# A helical minibinder against a Pelobates interleukin-1 receptor type 2-like protein

The surface covered by this binder is made of β-strands and neighbouring loops, with short helical stretches at its edges. It belongs to interleukin-1 receptor type 2-like isoform X2 from Pelobates, of which the sequence here may be a single domain. All structures and binding outcomes below come from computer prediction, and none is measured.

Target: MPFISRAPAQPALNKLPAILKPENCTIFTKEGGNFTINCTAESTWRDFNLVYWLANNNFIENEFPDGRVSEGPEKINQTQNVYTVQKSLIFSPTKQEDFNTNFTCVIQDPAGVDVKHIILKKEPAAAKV

Starting 63-residue minibinder: MRSSSRSRRRRFPRRRFKRQFRLLKKLGLSREEKELVLKFMERIAKQIGDEELLEMVKELEKQ

This is the structural model for those sequences.
Amino acid sequence: MPFISRAPAQPALNKLPAILKPENCTIFTKEGGNFTINCTAESTWRDFNLVYWLANNNFIENEFPDGRVSEGPEKINQTQNVYTVQKSLIFSPTKQEDFNTNFTCVIQDPAGVDVKHIILKKEPAAAKV
Amino acid sequence: MRSSSRSRRRRFPRRRFKRQFRLLKKLGLSREEKELVLKFMERIAKQIGDEELLEMVKELEKQ
């Protein structure tokens, strides 16, 4: 691992970060089940990017101190000079209150900010055989 | 006044912020890169709502 080098991939100083998935949307899921949403974002900055989730504009760790809703580990991959960062939001389990909460994935880097909003809705009970 | 709700917000992501702050001082960033990183750190400190972190960034910006 090069200690003295910032690597050949250098940031494009004015290229804004972007969330690739999810889009602003509603996701259907069951109440009382385990559920995970993955946020995938990209940045040209290796060391100064941050991807995280909010619930109604509050940090997840602060809103859910018991850990029922939590963030997974950060996963980073590089393609040329772009860093793709994944951050999961994990429900263990979902509860009624989650279905009226605005969950927001955020990426920030020195060039700027991008956000995506997610609302959960309950799946219809009927299922075809 | 105890600001218990603010103390919960202050824990996240304080440790990562301080690591990035140390990294900023160590890396041989260009002036333009440093200015952008400092603005980024200021945005994060404001969102955390932690006055100590914001003061750290503002002090470095004066240099």
């Amino acid at each position: 691992m090069p200690f003295i080098s910032r690597a050949p991939a250098q940031p494009a100083l004015n290229k804004l970060p972007a969330i690739l998935k999810p889009e602003n949307c509603t996701i259907f899921t069951k109440e009382g089940g385990n559920f995970t949403i993955n946020c995938t974002a990209e940045s040209t900055w290796r060391d100064f990017n941050l991807v995280y989730w909010l619930a109604n504009n509050n940090f997840i760790e602060n809103e859910f101190p018991d850990g029922r809703v939590s963030e997974g580990p950060e996963k980073i991959n590089q393609t040329q000079n772009v860093y793709t960062v994944q951050k999961s939001l994990i429900f263990s389990p979902t509860k009624q209150e989650d279905f009226n909460t605005n969950f927001t994935c955020v990426i920030q880097d020195p060039a700027g900010v991008d956000v995506k909003h997610i609302i959960l809705k309950k799946e219809p009970a009927a299922a075809k055989v | 006044m105890r600001s218990s709700s603010r103390s919960r917000r202050r824990r996240f992501p304080r440790r990562r912020f301080k690591r990035q702050f140390r990294l900023l001082k160590k890396l041989g960033l260009s002036r333009e890169e440093k200015e952008l990183v400092l603005k980024f750190m200021e945005r994060i400190a404001k969102q955390i709502g932690d006055e100590e972190l914001l003061e750290m960034v503002k002090e470095l910006e004066k240099q």

The binder's first helix lies against the target's Asp47, Phe48, Leu50 and Glu74. Its second runs from the target's Leu13 and Trp45 past Phe48 to Gln108, Asp109 and Pro110. Each round alters the best design so far and is compared with it.

## The two helices and the target's central loops

Round 1 introduces R10N/F40Y, which is predicted to improve binding greatly. In the second helix, Phe40 packs against the target's Phe48, Gln108, Asp109 and Pro110. Tyrosine keeps the ring, adds a hydroxyl and also reaches the target's Asn49, whose backbone now hydrogen-bonds to the binder's Gln20. In the binder's N-terminal loop, Arg10 grazes the target's Asn62, while Asn10 has no steady partner. The contacts point toward tyrosine, but neither change is tested alone. Both are carried forward.

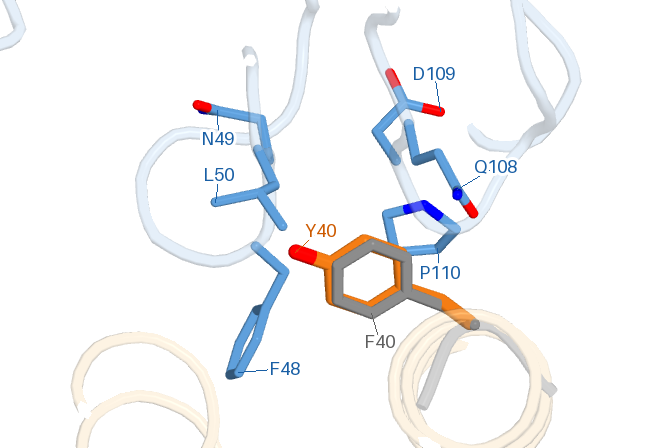
F40Y beside the target's Phe48, Asn49 and Gln108 to Pro110, with the old side chain in gray, the new one in orange and target residues in blue. Here and below, any dashes link polar atoms that lie close in one sampled model; the text goes by what most predictions agree on, which may be fewer bonds.

With R16S/L24G in round 2, the design is far less likely to bind, by the model. The first helix gives up Arg16, which packs on the target's Leu50 and forms a salt bridge with Glu74, and Leu24, which rests on the target's Phe48. The variant has no reliable pose, so its contacts cannot be read. The lost charge pair and glycine's tendency to loosen helices are both plausible causes, and the pair is rejected.

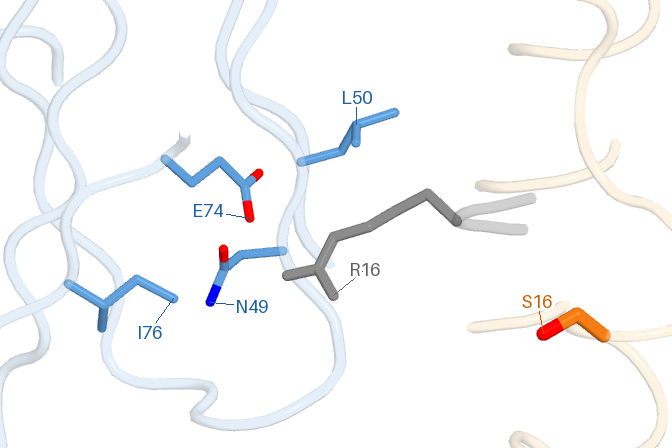
R16S, laid onto the earlier design's pose, near the target's Leu50 and Glu74.

Round 3, Y40R, is expected to reduce affinity sharply. Arginine reaches the target's Gly112 and hydrogen-bonds to the Asp109 backbone, but abandons Phe48 and Asn49. The pose shifts, and the binder's Gln20 and Arg43 lose hydrogen bonds to the target's Asp47 backbone and Gln108, respectively. A flexible, charged chain seems a poor substitute for a ring spanning these loops, and Tyr40 stays.

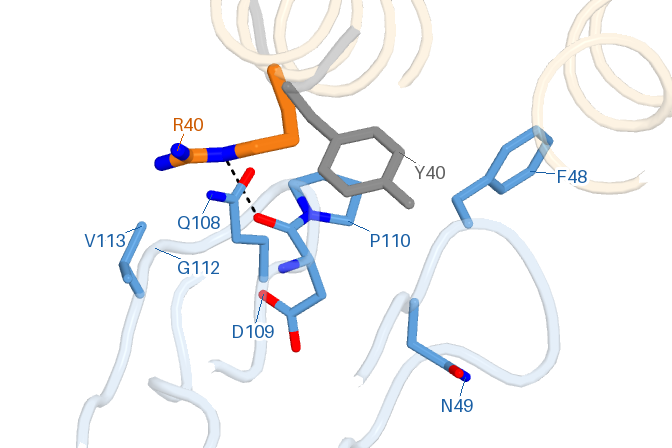
Y40R among the target's Phe48, Asn49, Asp109, Pro110 and Gly112.

In round 4, L36A is predicted to improve binding. Leu36 of the second helix packs on the target's Leu13, whereas alanine only brushes Pro110. Farther along, the binder's Gln47 gains contact with the target's Tyr52. The helix may settle a little differently, though the contacts do not clearly explain the gain. Ala36 joins Asn10 and Tyr40 in the best design so far.

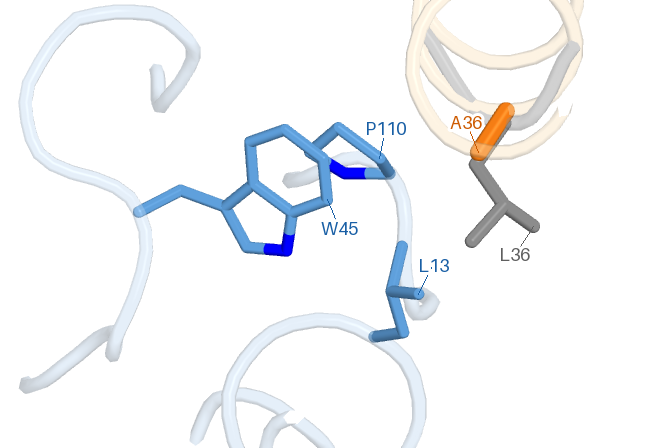
L36A near the target's Leu13, Trp45 and Pro110.

## The N-terminal loop and first helix

S7G/L24A, in round 5, leaves predicted binding essentially unchanged. Loop position 7 of the binder has no steady contact as either residue, and Ala24 still packs on the target's Phe48, so leucine's full bulk appears unnecessary. Like all neutral changes here, these are not kept.

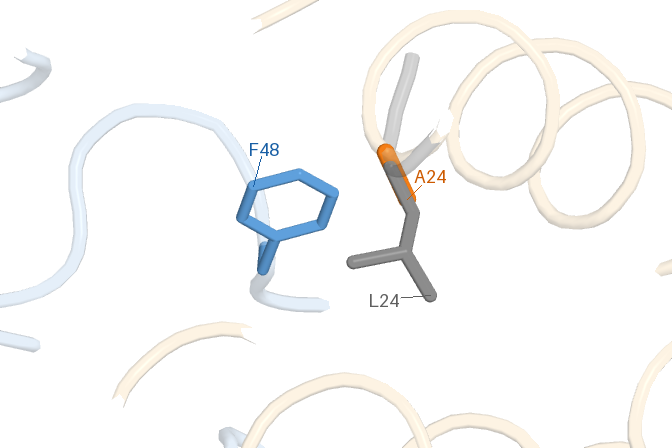
L24A next to the target's Phe48.

Round 6 makes R11K, and expected affinity holds steady. The binder's Arg11 packs against the target's Glu61, while Lys11 hydrogen-bonds to it through the backbone. Both offer a positive charge near this acidic residue.

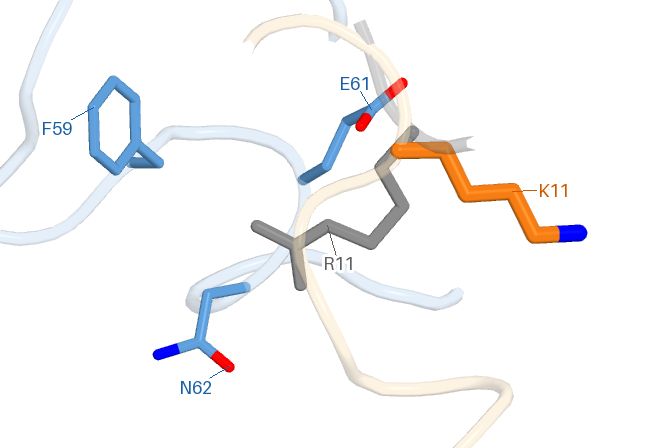
R11K with the target's Phe59, Glu61 and Asn62.

After R9K in round 7, the design is about as likely to bind, by the model. Arg9 has no steady partner, and lysine's new contact with the target's Asn62 brings no evident benefit.

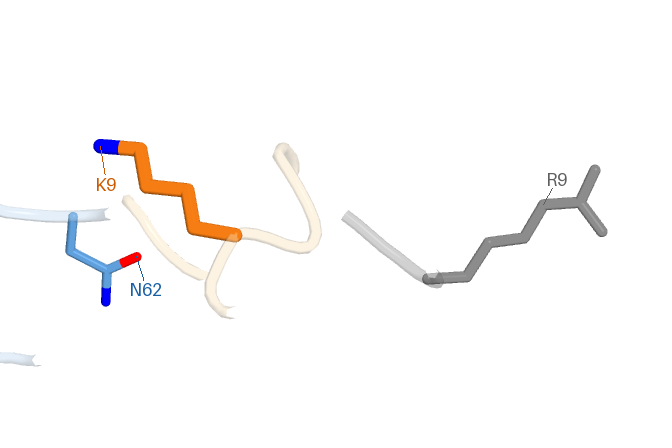
R9K near the target's Asn62, with the old binder laid onto the new pose.

## Around the target's Trp45 and Phe48

Round 8 combines L23M/L29S and is predicted to impair binding severely. Met23 packs on the target's Asp47 and Phe48 just as Leu23 does. In the loop between the binder's helices, Leu29 lightly touches Phe48, while serine has no steady contact. The binder's Tyr40 also loses a hydrogen bond that, in the best design so far, it makes to the target's Asn49 backbone. Leu29 may help hold the helices together, but its effect cannot be separated from methionine's. Both leucines stay.

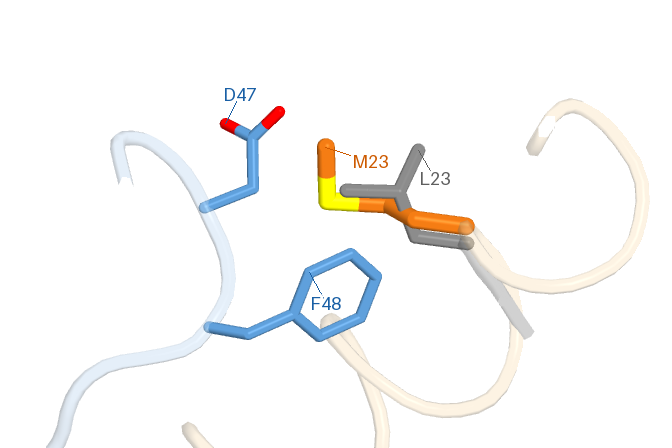
L23M against the target's Asp47 and Phe48.

A large drop in affinity is expected from V37N in round 9. Val37 of the second helix packs on the target's Trp45 and Phe48. Asparagine keeps Phe48 and touches Pro110 but loses Trp45, and the binder's Gln47 leaves the target's Tyr52 and Phe59. Burying a polar amide beside aromatic rings is probably costly, and valine is retained.

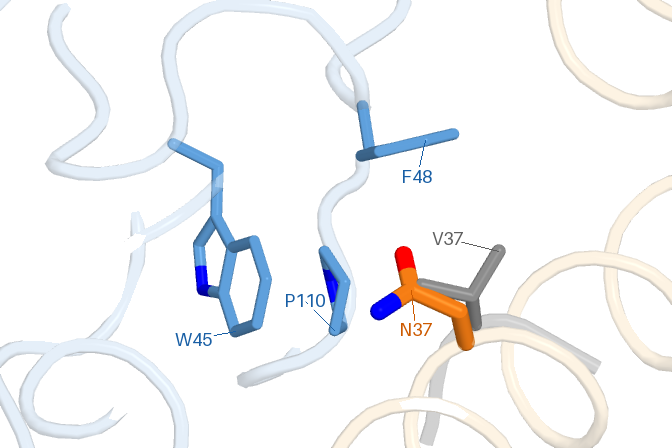
V37N beside the target's Trp45, Phe48 and Pro110.

Round 10, L27K/E32D, makes no appreciable difference to predicted binding. In the binder's connecting loop, Lys27 preserves leucine's packing on the target's Phe48 and adds a salt bridge to Asp47. It also approaches the target's positively charged Arg46, which may cancel the attraction. At binder position 32, either acid only skims the target's Leu13.

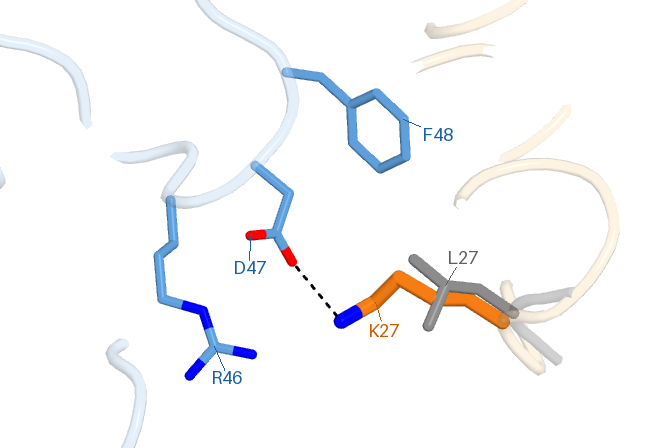
L27K near the target's Arg46, Asp47 and Phe48.

Y40Q in round 11 makes the design less likely to bind, by the model. Glutamine hydrogen-bonds to the target's Phe48 backbone and still packs on Asp109 and Pro110, but lacks tyrosine's contacts with Asn49 and Gln108. The binder's Gln20 also loses its bonds to the target's Asp47 and Asn49 backbone. As with arginine, a new hydrogen bond apparently cannot replace the ring's broad packing, so Tyr40 stays.

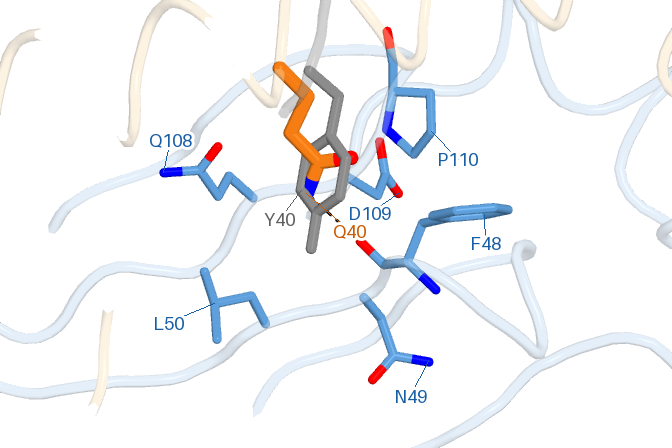
Y40Q among the target's Phe48, Asn49 and Gln108 to Pro110.

## The N-terminal loop revisited

Round 12 tests S7G alone, with no real change in expected affinity. Neither serine nor glycine steadily touches the target, in agreement with round 5.

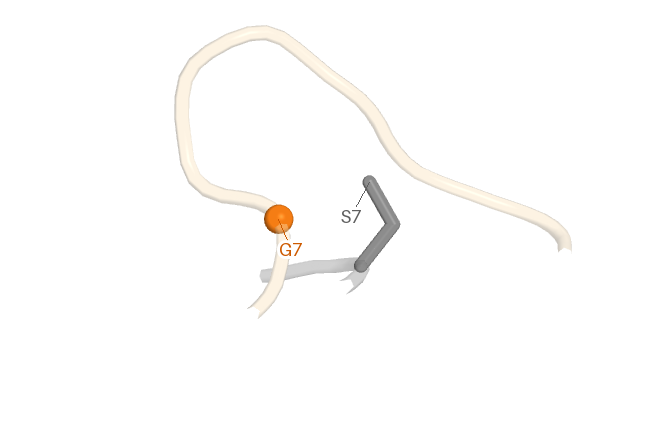
S7G, with no target residue close enough to be drawn.

Predicted binding is much the same after R8K in round 13. Lysine loses Arg8's faint contact with the target's Asn62, and the binder's Arg9 packs there instead, suggesting a loose association.

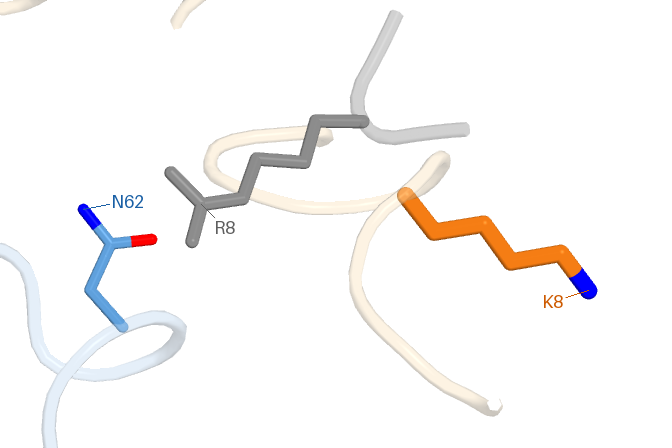
R8K near the target's Asn62.

With S4E in round 14, the design is neither more nor less likely to bind, by the model. Position 4 has no steady target contact before or after, which probably explains why the added negative charge is tolerated.

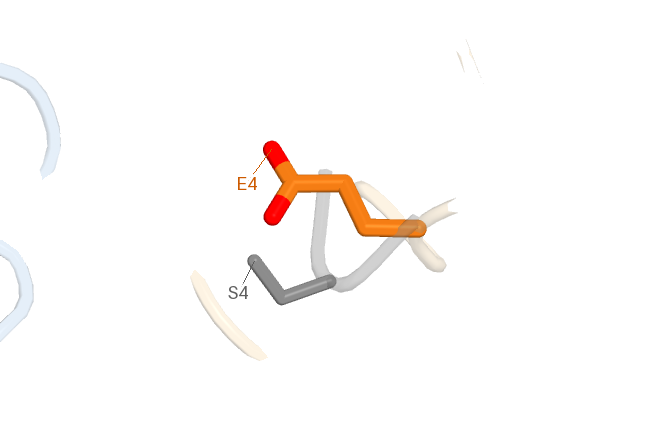
S4E, with no target residue near enough to show.

## Side chains along the helices

Round 15 brings V37A/K58R, which is expected to reduce affinity. Ala37 touches the target's Phe48 but no longer Trp45, although the binder's Ala36 now reaches that ring. The binder's Leu23 slips off Phe48, and its Tyr40 loses the bond to the target's Asn49 backbone. Position 58, in the third helix, has no steady target contact either way. Given round 9, the loss of valine is the likelier cause, though it is not isolated. Neither change is kept.

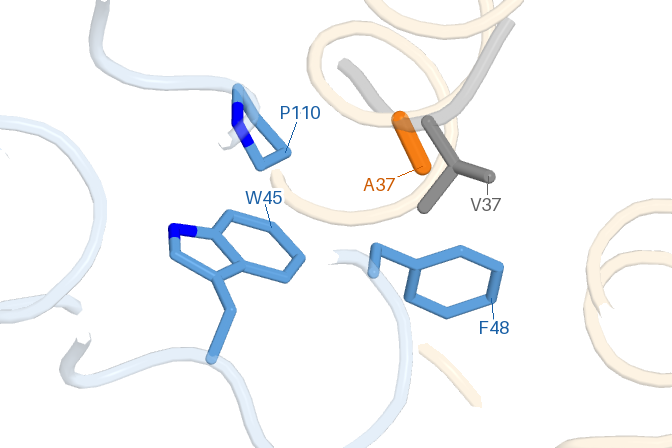
V37A beside the target's Trp45, Phe48 and Pro110.

L23F, in round 16, is predicted neither to improve nor to impair binding. Phenylalanine covers the target's Asp47 and Phe48 as leucine does, so this first-helix site seems to accept a larger hydrophobic group without rewarding it.

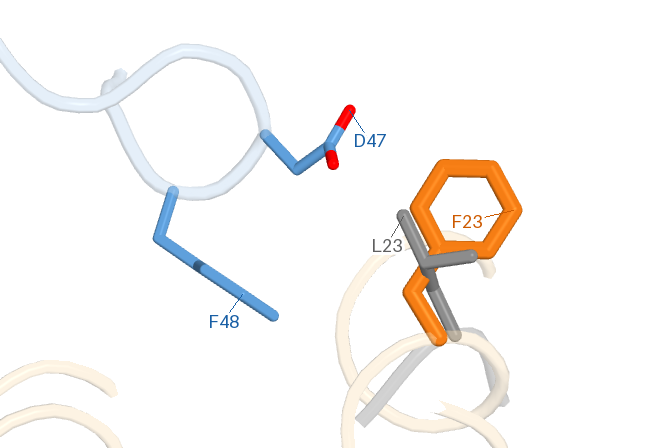
L23F against the target's Asp47 and Phe48.

In round 17, F12A/A36W leaves expected affinity about level. Alanine gives up Phe12's packing on the target's Leu50, Glu74 and Lys87, keeping only the backbone hydrogen bond to Glu61. Trp36 packs on the target's Leu13, Trp45, Pro110 and Ala111, while the binder's Glu33 loses Trp45. A loss at one site may offset a gain at the other, or both may matter little. Position 36 evidently can accommodate bulk in this pairing, so round 4 is unlikely to reflect a simple lack of room.

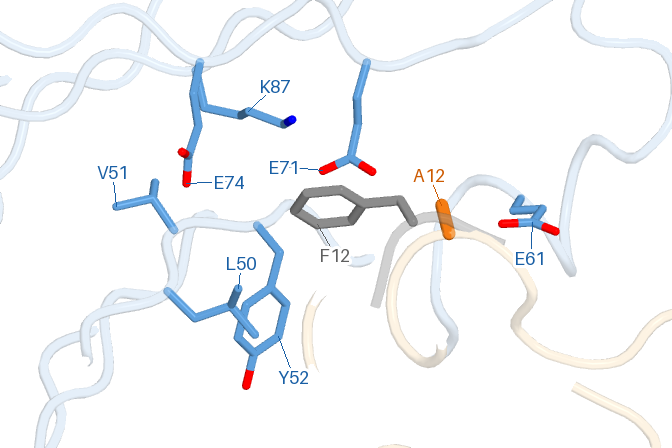
F12A near the target's Leu50, Glu61, Glu74 and Lys87.

## What the target asks of a binder

The best design overall is that of round 4, carrying R10N/L36A/F40Y. It has a confidently predicted interface and is far more likely to bind than the start, by the model.

Final design: MRSSSRSRRNRFPRRRFKRQFRLLKKLGLSREEKEAVLKYMERIAKQIGDEELLEMVKELEKQ

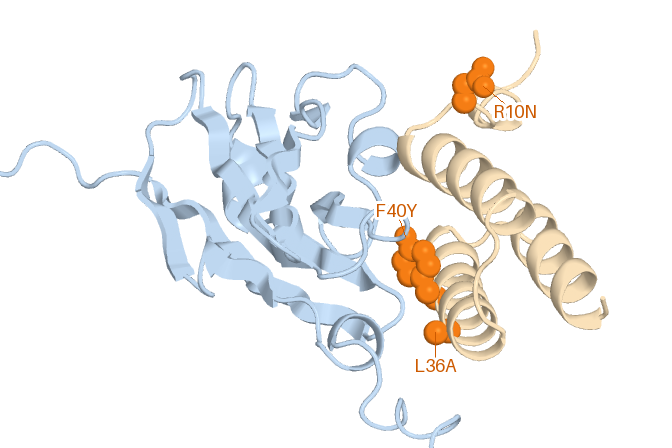
The final complex, with the target in pale blue, the binder in pale orange and side chains that differ from the start as orange spheres.

The predictions favor a binder that surrounds the target's Phe48. Position 40 is best served by an aromatic ring, here a tyrosine that reaches from Phe48 and Asn49 to the target's Gln108, Asp109 and Pro110. Position 37 suits a hydrophobic side chain large enough to meet both Trp45 and Phe48. Binder position 23 accepts leucine or phenylalanine, 24 leucine or alanine, and 27 leucine or lysine. At 36, alanine is preferred to leucine.

Around this core, the binder's Arg16 pairs with the target's Glu74, Gln20 bonds to the target's Asp47 and Asn49 backbone, and Arg43 engages the target's Gln108 and Asp109. The binder's Ile44, Gln47 and Ile48 extend the packing across the target's Leu50, Tyr52 and Phe59. None of these is varied alone, so their support is mainly structural.

The predictions disfavor arginine or glutamine at 40, asparagine and probably alanine at 37, and the pairs R16S/L24G and L23M/L29S. The single changes tried in the N-terminal loop offer no predicted gain, and an added salt bridge or hydrogen bond does not by itself signal a better design.